Nanobody substitutions against a VapC family toxin

The target is a bacterial VapC family toxin from a type II toxin-antitoxin system.

Target sequence: MFLLDTNICIFLIKKKNQILIDKINKNYNKGIFISTLTLAELEFGIQNSEQKEKNRISLIEFLTIFDVLPFEERDTQAFGIIKADLRKSGNLISSIDALLAAQAISRNLIFITNNTKEFKRVKNLIFEDWSQ

Starting nanobody, numbered sequentially rather than by an antibody scheme: QLQLVESGGGLVQAGGSMRLSCAASGFTSNLLMGWHRQAPGKQRELVAKIYGDGSNDDDSVKGRFTISRDNTKNTVYLQMNSLKVEDTAVYYCAAFQLYGGSLGFYWGQGTQVTVSS

All structures and binding changes here are computed predictions, not measurements.

Trial 1. L103->R + F105->L changes two CDR3 residues of the starting design, our first template (the best design so far). Binder L103 packs against target K15 and I21 and hydrogen bonds to K15 through its backbone, while F105 rests on target E61 and T64. The variant is predicted to bind more loosely than the template. It has no reliable pose, but arginine beside target K15 could bring charge repulsion, and leucine offers less surface than the ring.

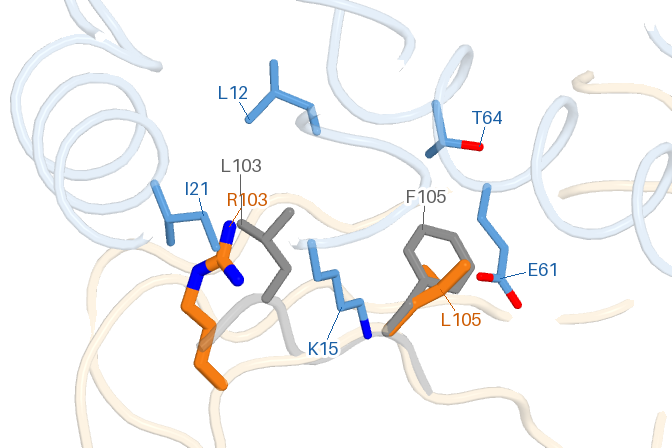
L103->R + F105->L overlaid on the template's pose near target K15, I21, E61 and T64, with old side chains gray, new ones orange and target residues blue. Only one of the repeated predictions is pictured each time, with dashes for its possible hydrogen bonds; the text counts only contacts that most of the models share.

Trial 2. G101->L + F105->R replaces a CDR3 glycine whose backbone hydrogen bonds to target Q18, along with the ring on target E61 and T64. With these substitutions, binding is expected to be poorer. The complex cannot be modelled with confidence. Arginine might look like a partner for target E61, but any attraction apparently fails to cover the cost of the pair.

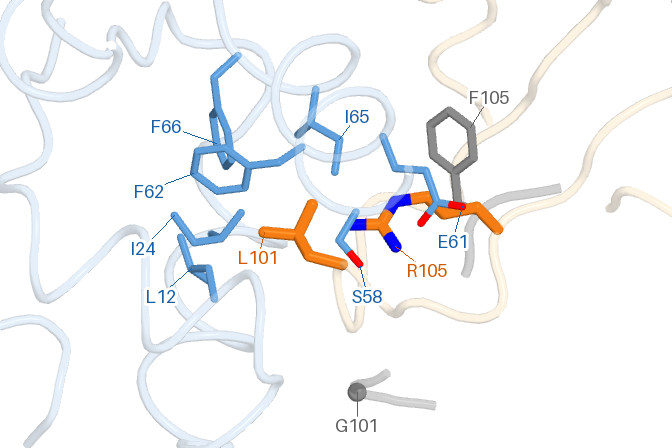
G101->L + F105->R overlaid on the template's pose, with target E61, F62 and I65.

Trial 3. K49->R + F105->M changes that ring again, plus a CDR2 lysine that forms a salt bridge with target D67 and hydrogen bonds to the backbone of target T64 and F66. Predicted binding trails that of the template, and no dependable pose emerges. Arginine keeps the charge and methionine stays hydrophobic, so shape probably matters at one or both positions.

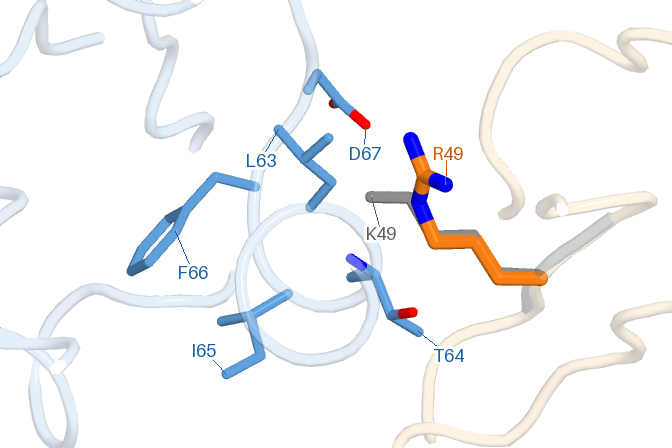
K49->R overlaid on the template's pose, beside target T64, F66 and D67.

Trial 4. G101->Y alone puts a large side chain on the glycine that bonds to target Q18. The binder is predicted to be on par with the template, which stays. Y101 only grazes Q18 and the backbone bond goes, while binder F105 gains packing on target I65. Neither the glycine nor its bond seems essential in this setting.

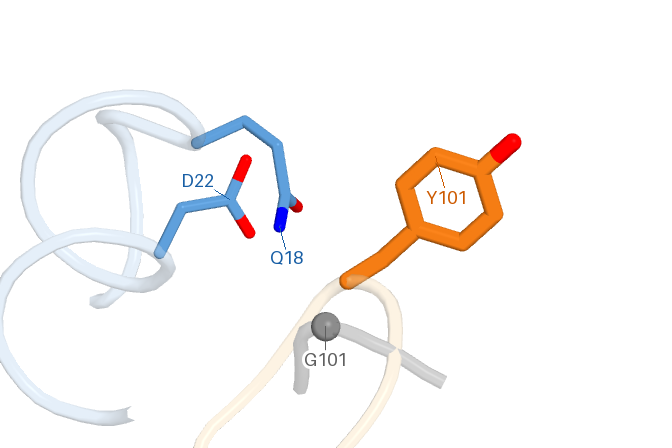
G101->Y beside target Q18 and D22.

Trial 5. N30->D + S102->T alters a CDR1 residue whose backbone bonds to target Y28 and a CDR3 residue that just brushes target I21. If both are made, binding is expected to be comparable, so neither is kept. D30 has no lasting contact, T102 still brushes I21, and binder L32 now packs against Y28, perhaps offsetting the lost bond.

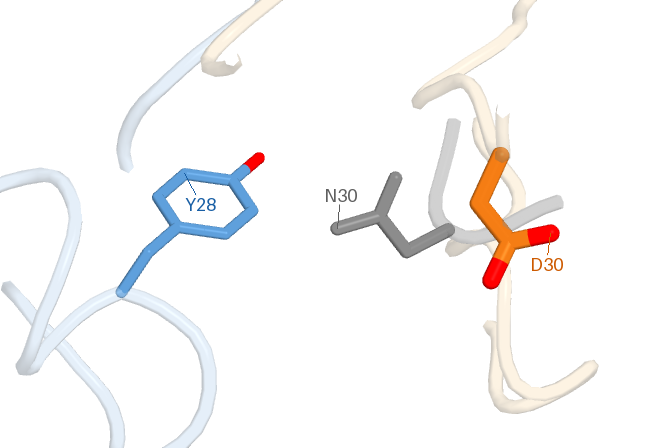
N30->D near target Y28.

Trial 6. L98->I swaps a CDR3 leucine lying against target N25 and Y28 for its isomer. Modelled binding surpasses that of the template, and I98 is carried forward. It packs on N25 but no longer on Y28, so the contacts do not explain the gain. Isoleucine branches closer to the backbone, which might favor a useful loop shape.

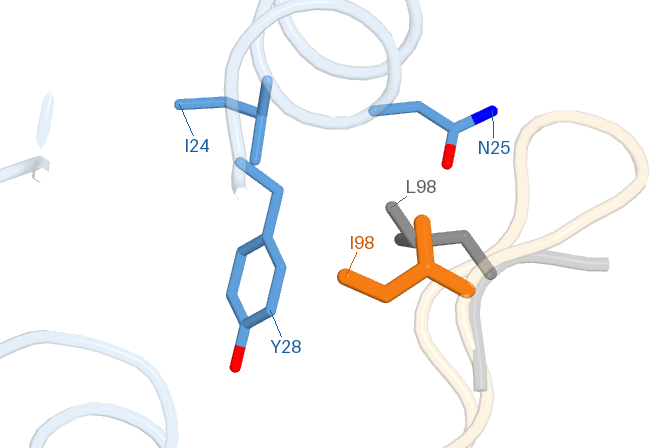
L98->I with target I24, N25 and Y28.

Trial 7. F96->M + G101->L + F105->I changes three CDR3 residues: F96 sits on target I65, G101 bonds to target Q18, and F105 covers target E61 and T64. The prediction is a far looser binder than the template. No pose is trustworthy, but removing both rings from this stretch of target helix is a plausible cause, given that position 101 has already tolerated tyrosine.

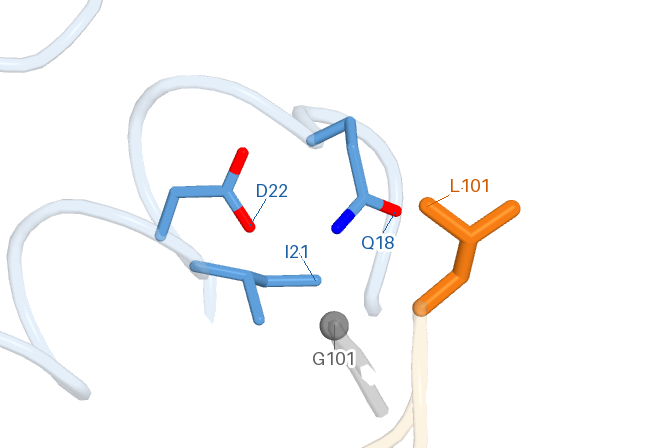
G101->L overlaid on the template's pose, near target Q18, I21 and D22.

Trial 8. G52->E + L103->D introduces two acids. G52 in CDR2 has no consistent target contact, while L103 packs on target I21 and makes its backbone bond to target K15. With this pair, binding is expected to be better, and the variant becomes the template. E52 stays off the target, but D103 packs against K15 and forms a salt bridge with it, despite the like charge of target E61 nearby. The pose shifts: binder F96 gains target Y28, binder Y99 engages target L12, and binder G101 loses its bond to Q18. The salt bridge, the new seating or both could be responsible.

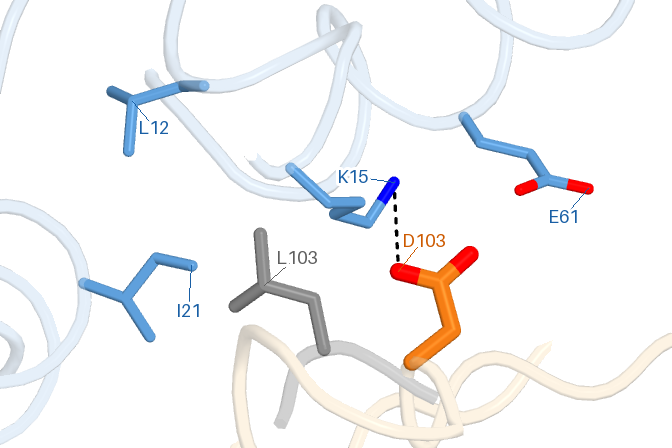
L103->D among target L12, K15, I21 and E61.

Trial 9. F96->M + D103->T replaces the ring now spanning target Y28 and I65 and the acid paired with target K15. Computed binding falls far behind that of the template, with no convincing pose. Threonine cannot form the salt bridge, and flexible methionine is probably a poor stand-in for a flat ring, but their costs cannot be separated.

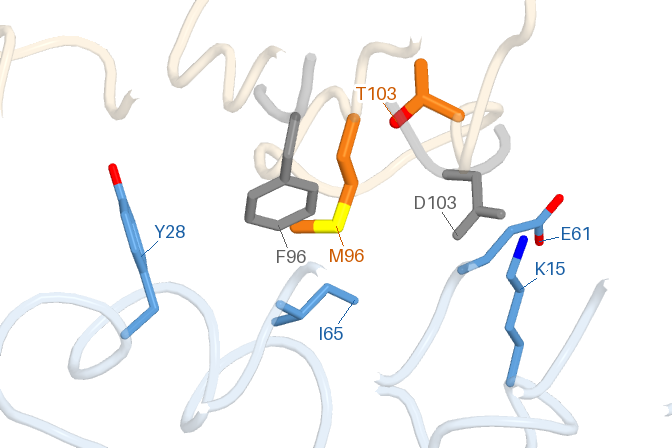
F96->M + D103->T with target K15, Y28, E61 and I65.

Trial 10. Y51->R + Y99->S + D103->F changes three contact residues. Y51 in CDR2 packs on target Y28 and hydrogen bonds to target D67. Y99 in CDR3 lies among target L12, I21, I24, F62, I65 and F66, with hydrogen bonds to L12 and N25, and D103 pairs with target K15. The variant is predicted to bind more tightly and takes over as template. R51 forms a salt bridge with D67, S99 leaves the interface, and in a shifted pose F103 covers L12, I21 and I24 while binder G101 regains target Q18. Phenylalanine seems to inherit part of the tyrosine's hydrophobic patch, which may be why such a well-connected residue can go.

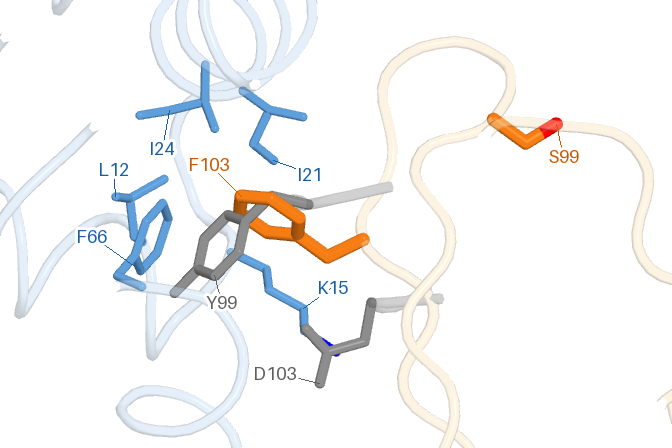
Y99->S + D103->F near target L12, K15, I21 and I24, with the old binder overlaid on the new pose.

Trial 11. R51->G + G100->A + F105->L replaces the arginine paired with target D67, a CDR3 glycine without steady contacts, and the ring on target E61, T64 and I65. If these are made, binding is expected to be poorer. G51 loses the salt bridge, A100 skims target N25, and binder L32 comes off T64. L105 keeps the same packing partners and adds a backbone bond to E61, and binder F103 also gains contacts. The missing salt bridge is a reasonable suspect, though leucine may fit less well too.

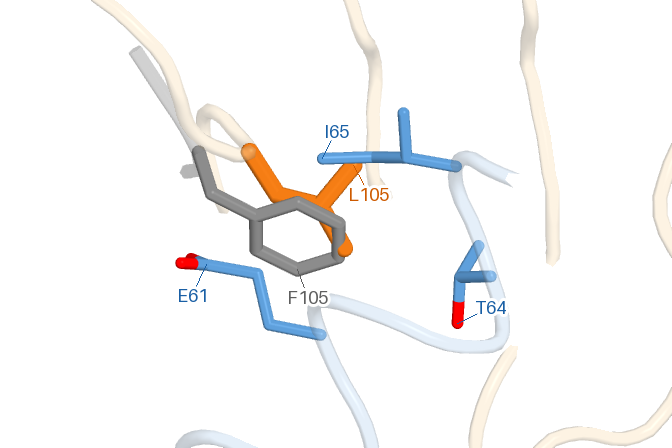
F105->L against target E61, T64 and I65.

Trial 12. F96->T + G100->K changes the ring on target Y28 and I65 and the same noncontacting glycine. Predicted binding trails the template's by a wide margin. T96 reaches only I65, and K100 hardly meets target N25. Binder S99 gains a backbone bond to N25, but binder L32 and K49 both lose their packing on target T64. A small polar residue at 96 probably leaves this part of the interface underfilled.

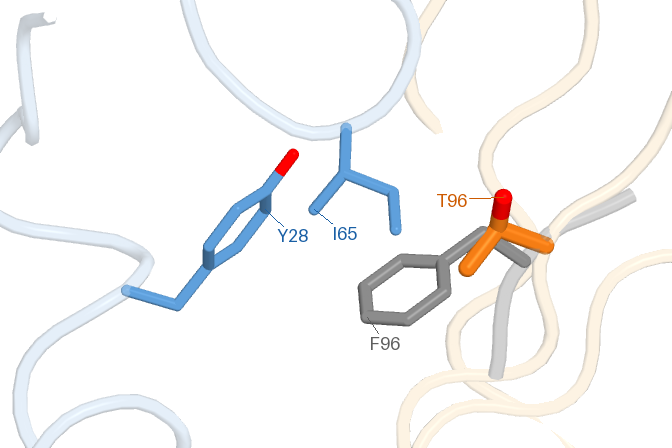
F96->T with target Y28 and I65.

Trial 13. K49->M + F96->V replaces the lysine that engages target T64, F66 and D67, together with the ring on target Y28 and I65. The modelled binder is much looser than the template, and its placement is uncertain. Methionine has roughly lysine's shape but lacks the ammonium group behind its salt bridge and hydrogen bonds, a loss that likely compounds the smaller side chain at 96.

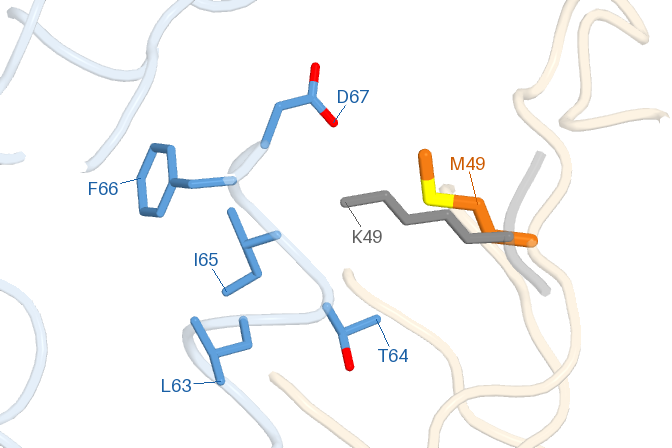
K49->M beside target T64, F66 and D67.

Trial 14. K49->H + G101->F exchanges that same lysine at target T64, F66 and D67 and the glycine bonded to target Q18. With both in place, binding is expected to be far poorer. There is no reliable pose to inspect. Histidine is shorter and mostly neutral, so it probably cannot reproduce the lysine's bonds, although bulk at 101 may contribute.

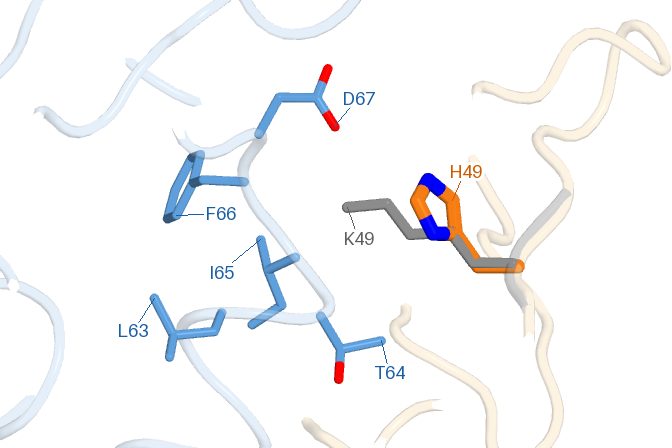
K49->H overlaid on the template's pose, with target T64, F66 and D67.

Trial 15. F96->V + G101->T again changes the ring on target Y28 and I65 and the glycine at target Q18. Computed binding falls short of the template's. V96 retains only I65, T101 merely brushes target Q18 and I21, and binder F103 loses target L12, so thinner packing is a likely cause. The drop is smaller than in trial 13, which shares F96->V, suggesting that K49->M costs more than G101->T.

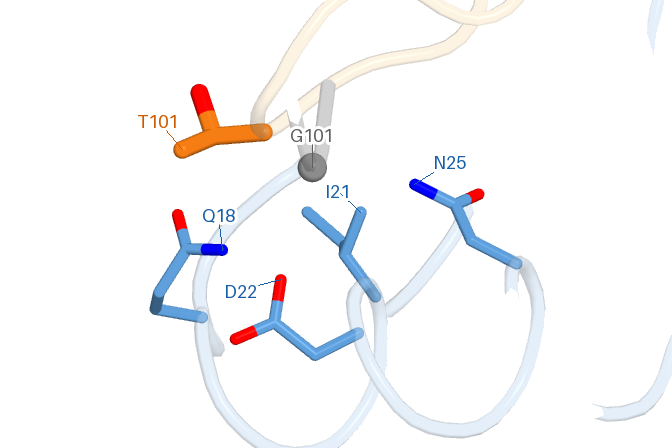
G101->T near target Q18, I21, D22 and N25.

Trial 16. N30->I + F103->L alters a CDR1 residue that by now has no steady target contact and the ring covering target L12, I21 and I24. The variant is predicted to be tighter and becomes the template. I30 stays off the target, L103 packs on I21 and makes a backbone bond to target K15, and binder L32 loses its packing on target T64. Leucine may let the loop settle more comfortably, but an indirect effect of I30 is also possible.

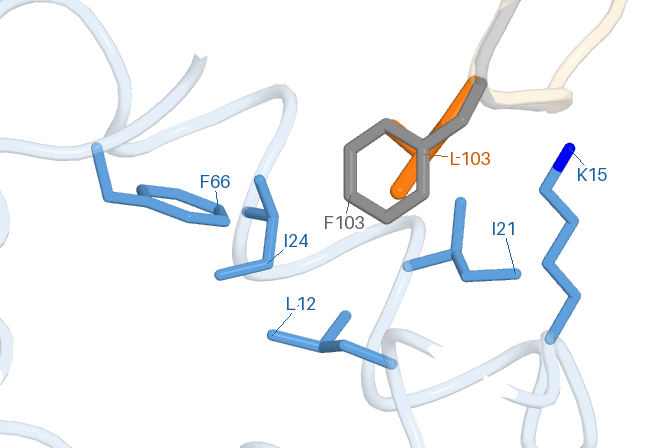
F103->L among target L12, K15, I21 and I24.

Trial 17. L31->I changes only a CDR1 leucine resting on target Y28. If it is made, binding is expected to be poorer. I31 still meets Y28, and binder I98 and L103 gain packing on target Y28 and I24 respectively, but binder K49 loses its bond to the backbone of target F66. The altered branching may nudge the binder enough to disturb that bond.

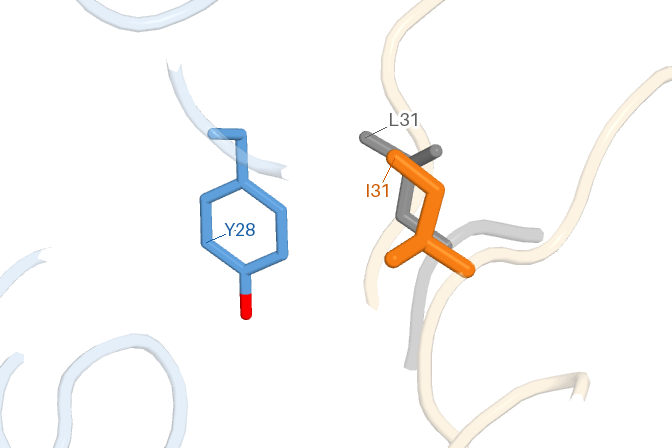
L31->I beside target Y28.

Trial 18. L32->Q + K49->S replaces a CDR1 leucine in faint contact with target Y28, T64 and I65, plus the lysine bonded to target T64, F66 and D67. Predicted binding lags far behind the template's. Q32 hydrogen bonds to Y28 and the backbone of T64, while S49 holds no stable contact. The new bonds apparently cannot replace the lysine's network.

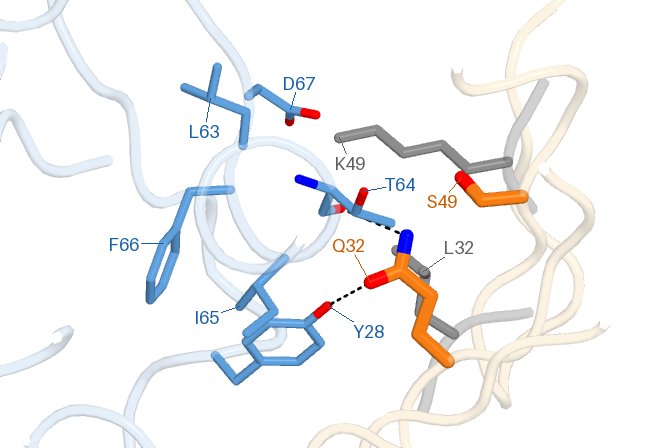
L32->Q + K49->S with target Y28, T64, F66 and D67.

The best design in the series is the template from trial 16, predicted to bind far better than the start and modelled with a confident interface. It carries N30->I + Y51->R + G52->E + L98->I + Y99->S, with position 103 back at leucine.

Final sequence: QLQLVESGGGLVQAGGSMRLSCAASGFTSILLMGWHRQAPGKQRELVAKIREDGSNDDDSVKGRFTISRDNTKNTVYLQMNSLKVEDTAVYYCAAFQISGGSLGFYWGQGTQVTVSS

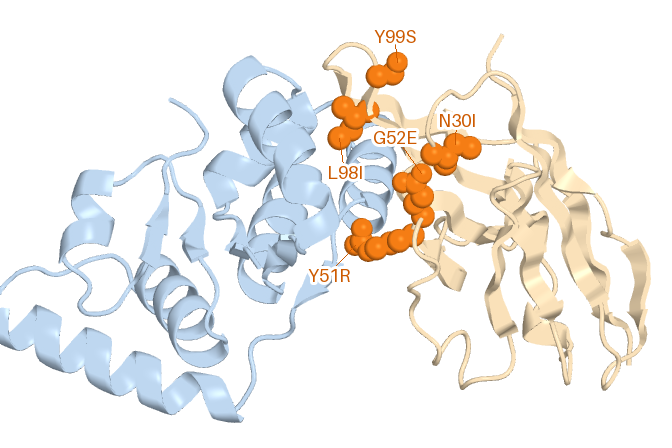
The whole final complex, with the target pale blue, the binder pale orange and side chains that differ from the start as orange spheres.

For this target, the predictions favor positive charge facing its D67. Binder position 49 is best left as lysine, which also bonds to the target backbone at T64 and F66, and arginine at 51 adds another salt bridge and a hydrogen bond to target Y28. They also favor phenylalanine at binder 96, against target Y28 and I65, and at 105, along target E61, T64 and I65. Every variant replacing binder K49, F96 or F105 ranks lower, even with conservative choices, though none of these positions is changed alone. Framework H36, Q43 and W107 contact the target helix from R56 to T64 and remain untested.

Elsewhere on the binder, the predictions prefer leucine at 31 on target Y28 and isoleucine at 98 on target N25, so the two isomers should not be treated as interchangeable. Position 103 depends on its neighbors and the pose: aspartate, phenylalanine and leucine each appear in an improved variant, and the best design uses leucine against target I21 with a backbone bond to target K15. Position 101 can tolerate bulk, but shows no predicted benefit from it. The main things to avoid are giving up the two phenylalanine rings and removing the positive charges beside target D67, even in exchange for new hydrogen bonds nearby.